Client: The target is a DUF493 domain-containing protein from Flavobacteriales.

Target sequence: MDKKGNDFYNKLKESLLETTVFPTDYMYKFIIPNNLEQKQQLNHIFNFEGAVIKTNPSKSGKFISFTILQKEKSADAIIEKYQLVSKIKNVISL

Starting minibinder: DESQDELRLEQINFFFYSIVESLPIFAGVDTEKLLEKIEKIADIGDEEEAIEKYKELLYDILKNYGDPEDQEILKDLLEFAFEELKQ

Structure prediction before any mutation:
């Protein structure tokens, strides 16, 4: 992760700390290529047990969004999840 | 609620950063200059204006990049992403 990328993560974390009482139900939204490999990588990062998960394929079917509602105990836990997801090829984090 | 507006703005800024960092099309561009432009837009502090300027930046790069087939695929992805952002 380069130093300029750290600023965006830090700003998001600061906003979470200022606005959110933990634990909280946090809603993640990710877009990945609609293929098994990236879906499995995303599933591995999130223990979907106990999470509310919705998917929505793009019109072309080439991409799929995942909306994941999961209880998080801290801002650091949320940032860690975004950092892990950022390693998936061609992922967009909303 | 003011607190939700602040978080929403930072989530939007993070979303556009995520696009720049994650997609191979932007890896071939001067990343330092692109991130400077993204940072400048992030300082605007108004959701609608920031989104408009982010879209202008990304689509301008897309239209000047590479293979027409790749451009079509990336346009499809960006349109999907912007629609998901509104939900």
């Amino acid at each position: 992760m380069d130093k300029k990328g750290n600023d965006f993560y830090n700003k998001l974390k600061e906003s979470l700390l200022e606005t959110t009482v933990f634990p909280t139900d946090y809603m993640y939204k990710f877009i990945i290529p609609n293929n098994l490999e990236q879906k499995q990588q995303l599933n591995h990062i999130f223990n979907f047990e106990g999470a509310v998960i919705k998917t929505n394929p793009s019109k072309s079917g080439k991409f799929i969004s995942f909306t994941i509602l999961q209880k998080e105990k801290s801002a650091d836990a949320i940032i860690e999840k975004y950092q892990l997801v950022s390693k998936i090829k061609n992922v967009i984090s909303l | 609620d003011e607190s939700q507006d602040e978080l929403r703005l930072e989530q939007i800024n993070f979303f556009f950063y995520s696009i720049v960092e994650s997609l191979p099309i932007f890896a071939g561009v001067d990343t330092e200059k692109l991130l400077e432009k993204i940072e400048k837009i992030a300082d605007i502090g108004d959701e609608e204006e920031a989104i408009e300027k982010y879209k202008e930046l990304l689509y301008d790069i897309l239209k000047n990049y590479g293979d027409p087939e790749d451009q079509e695929i990336l346009k499809d992805l960006l349109e999907f992403a912007f629609e998901e952002l509104k939900q």

Consultant: All structures and effects on binding here are computed, not measured.

Client: How does the binder swap F14→W/E84→R affect recognition of the target?

Consultant: Predicted recognition suffers. Binder E84 forms a salt bridge with target K29 and hydrogen bonds to N56 and S65; of these, arginine keeps only the S65 bond. W14 loses target L12. Placing a positive charge near a lysine probably hurts, though neither swap is isolated.

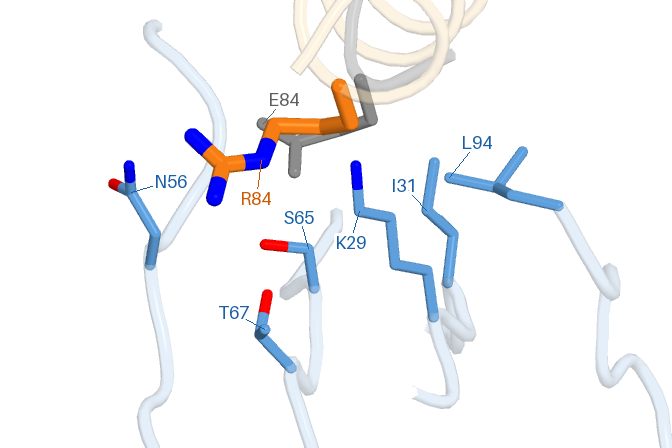
E84→R by target K29, N56 and S65, with the old side chain gray, the new orange and target residues blue. Only one of the repeated predictions is pictured each time, with dashes for its possible hydrogen bonds; only those that persist from model to model count as bonds in the text.

Client: Quick check on D76→N/F80→I: gain, loss, or wash?

Consultant: A large predicted loss. In the parent, D76 hydrogen bonds to target S60, and F80 nestles among target I31, P57, S58 and F63 through S65. The variant cannot be placed reliably, so it is only an inference that isoleucine underfills the ring's site.

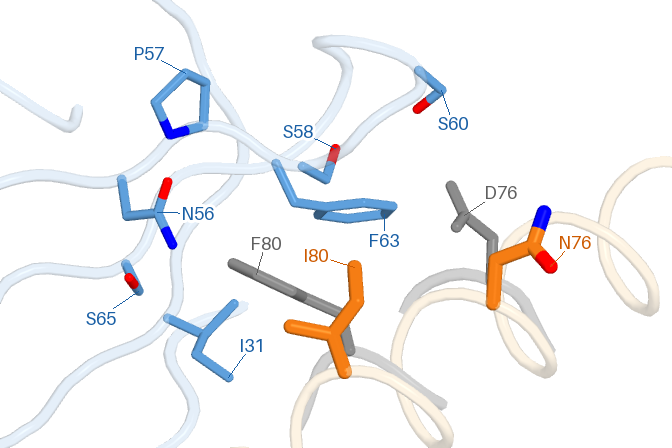
D76→N/F80→I near target I31, P57, S60 and F63.

Client: Does binding survive E10→Y/F80→K intact?

Consultant: No, it is predicted to weaken sharply. The parent's E10 rests against target L12 and S15, but the new contacts are too uncertain to read. Lysine in F80's largely nonpolar site would plausibly be costly, since burying a charge strips away its water.

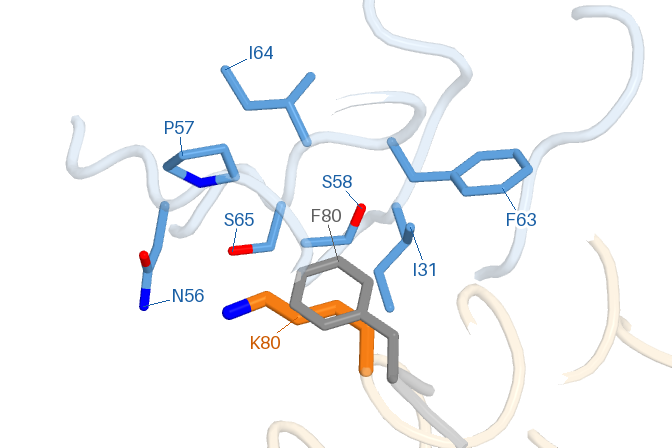
F80→K amid target I31, P57, F63 and S65.

Client: What is your best estimate for E6→D/L7→V/E32→M/E84→W: stronger, weaker or preserved?

Consultant: Much weaker, by this estimate. W84 spreads over target K29, F30, I31, S65 and L94, but gives up the salt bridge and hydrogen bonds. V7 trades target L16 for T19, D6 stays near the like-charged target E18, and M32 makes no lasting contact. Added bulk seems a poor substitute for polar pairing.

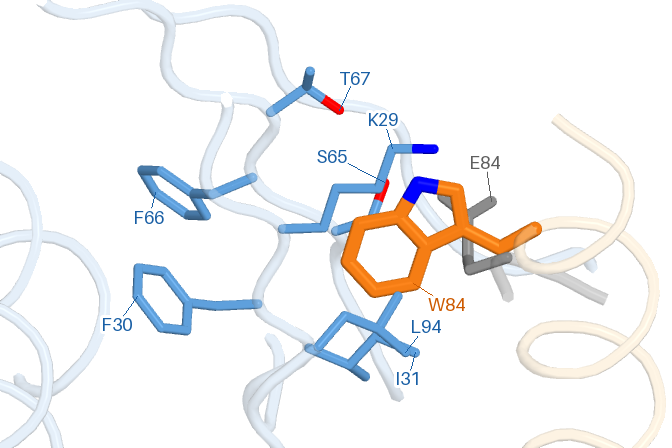
E84→W beside target K29, F30, I31 and L94.

Client: Help me understand what L7→F/F14→D does to recognition.

Consultant: It suffers in the prediction. Binder F14 lies against target F8, Y9, L12, Y82 and S93, whereas aspartate only grazes K4 and F8. F7 meets target L12 instead of S15 and L16, and the binder shifts. A small acid probably suits this aromatic patch poorly.

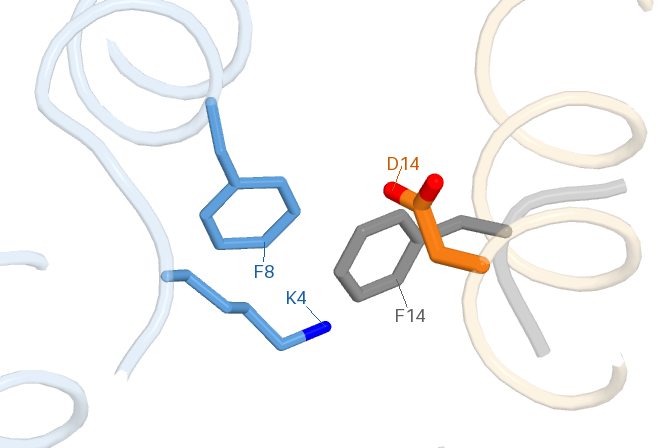
F14→D near target K4 and F8, with the old binder overlaid on the new pose.

Client: S18→Q/S22→V: gain, loss, or wash?

Consultant: A predicted gain, and this becomes the parent. Q18 keeps serine's hydrogen bond to the backbone of target S93 while also reaching M1 and I92. V22 exchanges a bond to target V91's backbone for packing against N90 and I92. The binder also shifts, pairing its E6 with target K11 and its L7 with target F8. Fuller packing may explain the gain, but neither swap can take sole credit.

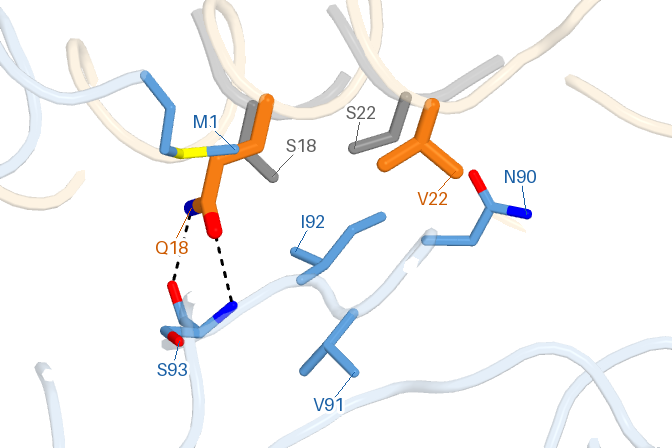
S18→Q/S22→V by target M1, N90, I92 and S93, with the old binder overlaid on the new pose.

Client: Does binding survive E10→D/F14→N/L23→K/E39→D?

Consultant: No, modelled binding falls steeply. Of F14's contacts with target M1, K4, G5, F8 and Y9, asparagine retains only F8. K23 leaves target F63, and D39 drops the salt bridge to target K4. D10 gains one to target K11, apparently too little compensation.

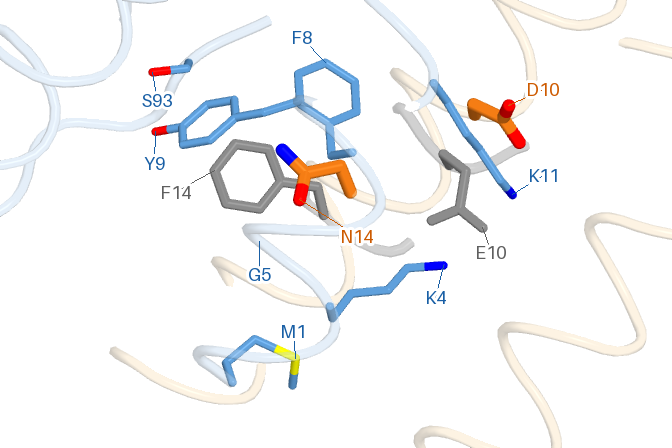
E10→D/F14→N near target K4, F8, Y9 and K11.

Client: Would you estimate that F14→Y/L85→F strengthens, weakens or preserves binding?

Consultant: Preserves it, by this estimate, and the parent stays. Y14 loses target M1 but still covers K4, G5, F8 and Y9, while F85 meets target L94 as leucine does. Keeping a ring at 14 and a hydrophobic residue at 85 probably explains the tolerance.

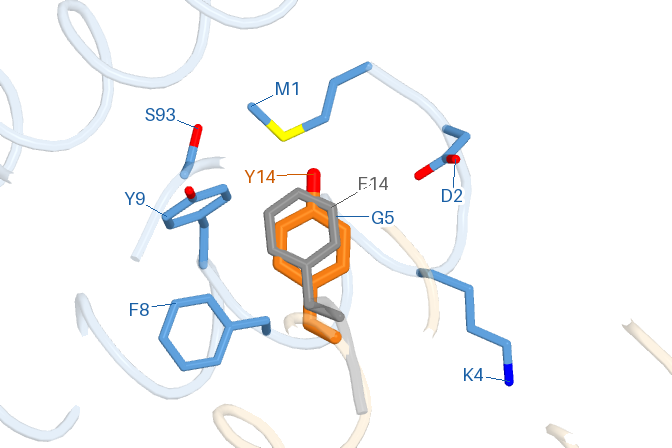
F14→Y against target K4, G5, F8 and Y9.

Client: How well is the target recognised after E6→K/E10→L/Q18→N/E69→L?

Consultant: Far less well, the prediction says. K6 forfeits the salt bridge to target K11, and L10 touches K11 but loses target F8. N18, a carbon shorter than glutamine, no longer bonds to target S93's backbone. L69 gives up only a faint contact with target K62. Several of these losses could contribute.

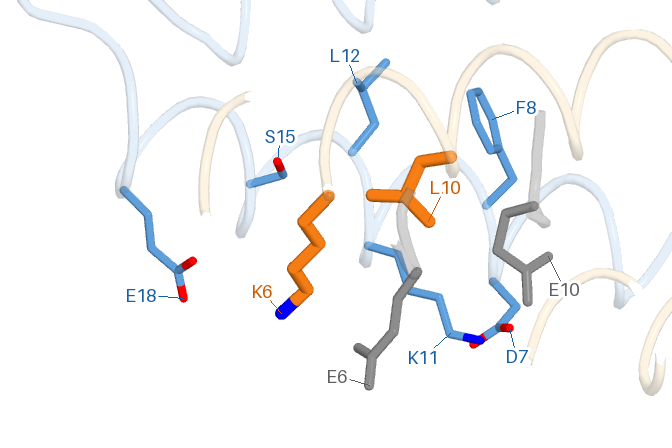
E6→K/E10→L near target F8, K11, S15 and E18.

Client: Is A42→E/E84→L a gain, a loss, or a wash?

Consultant: A heavy computed loss. E42 gains a salt bridge to target K4, but L84 makes no stable contact, abandoning target K29, S65 and L94. As in earlier rounds, removing this glutamate looks expensive.

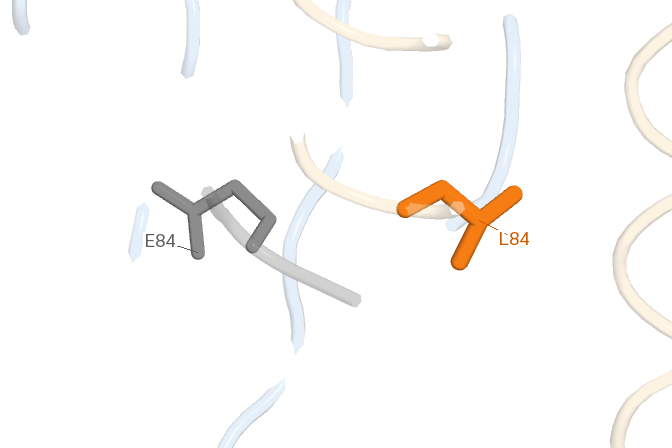
E84→L, with the old binder overlaid on the new pose and no target residue close enough to draw.

Client: Does binding come through E6→P/L7→D/E39→V/E84→Q intact?

Consultant: No, it is expected to weaken greatly. Salt bridges from binder positions 6, 39 and 84 to target K11, K4 and K29 disappear, although binder E10 picks up K11. D7 leaves target F8, K11 and L12, while P6 touches F8 and L12 but may strain its helix. Q84 stays against the target, with glutamate's shape but not its charge.

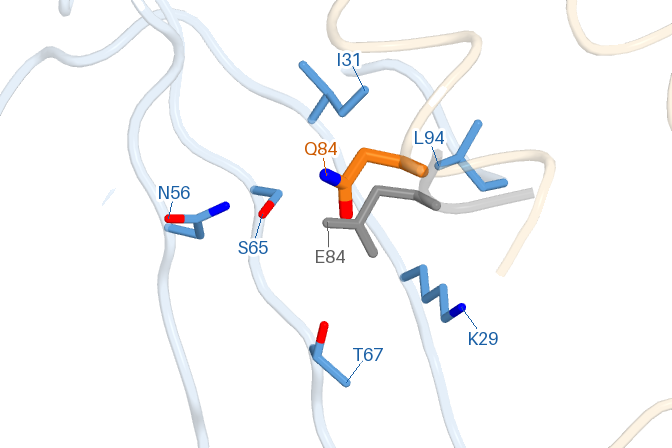
E84→Q beside target K29, I31, S65 and L94.

Client: Your best estimate for L7→M/F14→W/T31→A/L35→Y?

Consultant: It strengthens binding, by this estimate, and becomes the parent. W14 keeps the ring contacts with target K4, G5, F8 and Y9 and adds a hydrogen bond to Y9, which phenylalanine cannot make. M7 retains leucine's partners; A31 and Y35 have no persistent ones. Tryptophan is a tempting explanation, but it is not isolated, and it also appears in the losing first round. Its value may depend on the pose and accompanying swaps.

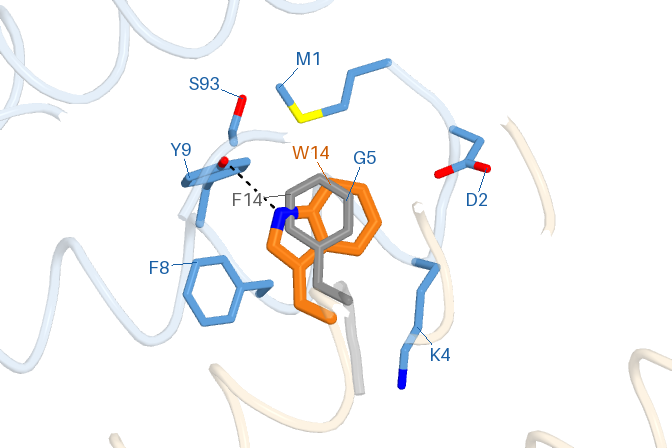
F14→W against target K4, G5, F8 and Y9.

Client: What happens to recognition with F15→Y/V22→A/I73→V/L77→I?

Consultant: Predicted recognition suffers badly. Yet Y15 still meets target I92 and L94, and A22 still meets target N90 and I92. V73 loses target K62, while I77 adds target I31. Smaller side chains may loosen the fit, but the contacts do not explain so large a drop.

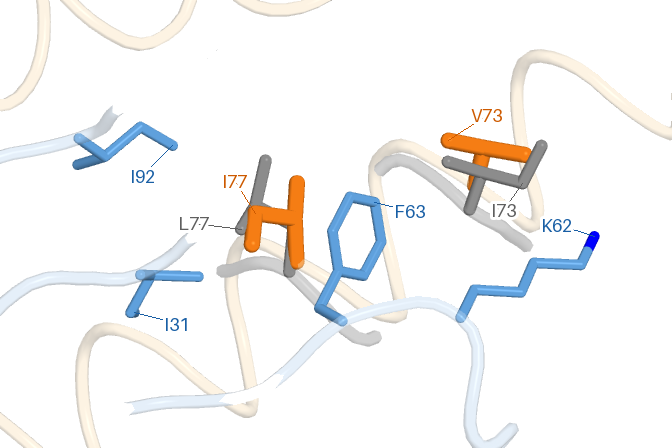
I73→V/L77→I by target I31, K62, F63 and I92.

Client: Sanity check on F26→Y/I51→A: gain, loss, or wash?

Consultant: A large loss, as modelled. Y26 newly reaches target P33 and F63, but binder Y17 loses its hydrogen bond to target D2, and binder E69 its salt bridge to target K62. Position 51 has no regular target partner either way, so alanine might be disturbing the binder's own fold.

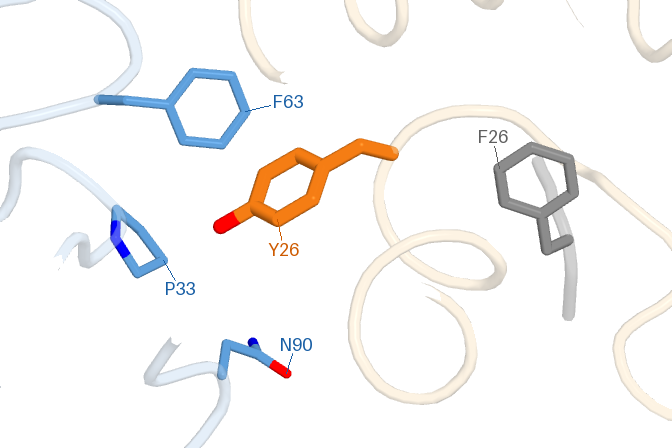
F26→Y near target P33, F63 and N90, with the old binder overlaid on the new pose.

Client: Does binding survive Q11→K/Q71→L?

Consultant: Yes, essentially intact in the prediction, and the parent stays. Binder K11 leans on target F8 as glutamine does, probably through its carbon chain, and position 71 remains off the interface.

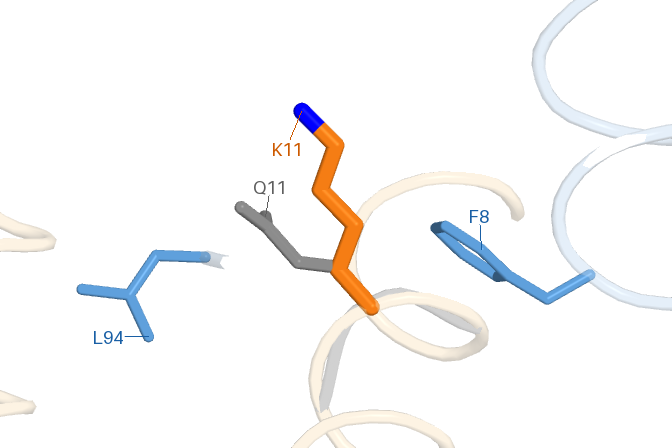
Q11→K beside target F8 and L94.

Client: Do you expect E10→S/F80→W to strengthen, weaken or preserve binding?

Consultant: Weaken it, by this estimate. S10 trades the salt bridge with target K11 for hydrogen bonds to D7 and the F8 backbone. W80 keeps phenylalanine's partners, but nearby binder D76 loses contacts with target S60. The bigger ring may crowd that loop, or the missing charge may matter.

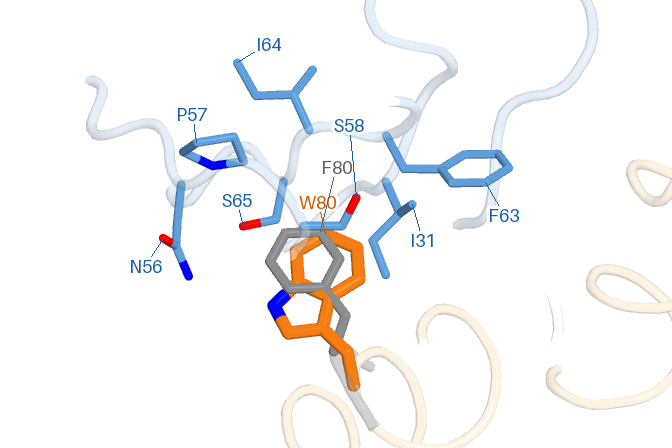
F80→W amid target I31, P57, S58 and F63.

Client: Which design comes out best overall?

Consultant: The one carrying S18→Q/S22→V and L7→M/F14→W/T31→A/L35→Y. It is predicted to be far better than the start, with a confidently modelled interface.

Its sequence: DESQDEMRLEQINWFFYQIVEVLPIFAGVDAEKLYEKIEKIADIGDEEEAIEKYKELLYDILKNYGDPEDQEILKDLLEFAFEELKQ

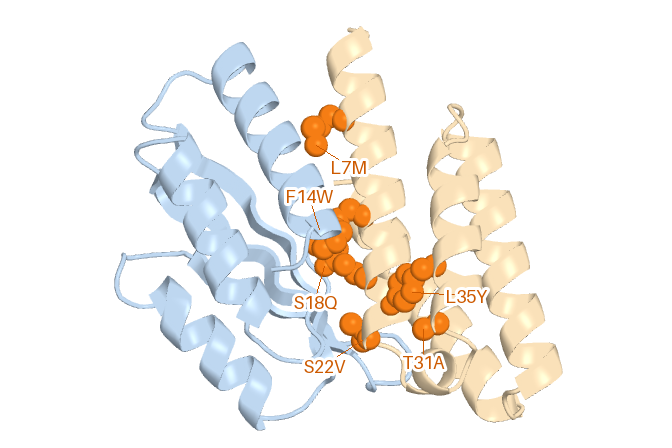
The final complex, target pale blue and binder pale orange, with side chains changed from the start as orange spheres.

Client: What does this target want from a binder?

Consultant: The predictions favor a grip from two helices. On the binder's first helix, they favor an aromatic ring at 14 against target F8 and Y9, with a flexible hydrophobic residue at 7 and glutamate at 10 near target K11. Binder F15, Q18 and V22 cover the target's tail around I92, with glutamine bonding to the backbone of S93.

On the fifth helix, they favor phenylalanine at 80 against target I31, P57 and F63, supported by binder I73 and L77. Acids flank it: D76 for the target's S58 to S60 loop, and E84 for target K29 and S65.

They disfavor small polar residues at 14, trimming the packing side chains, and every replacement tried at 80 or 84. Because the swaps come in groups, each preference is an inference. A new contact alone is no sign of progress, since several designs gain one and are still predicted to bind much worse.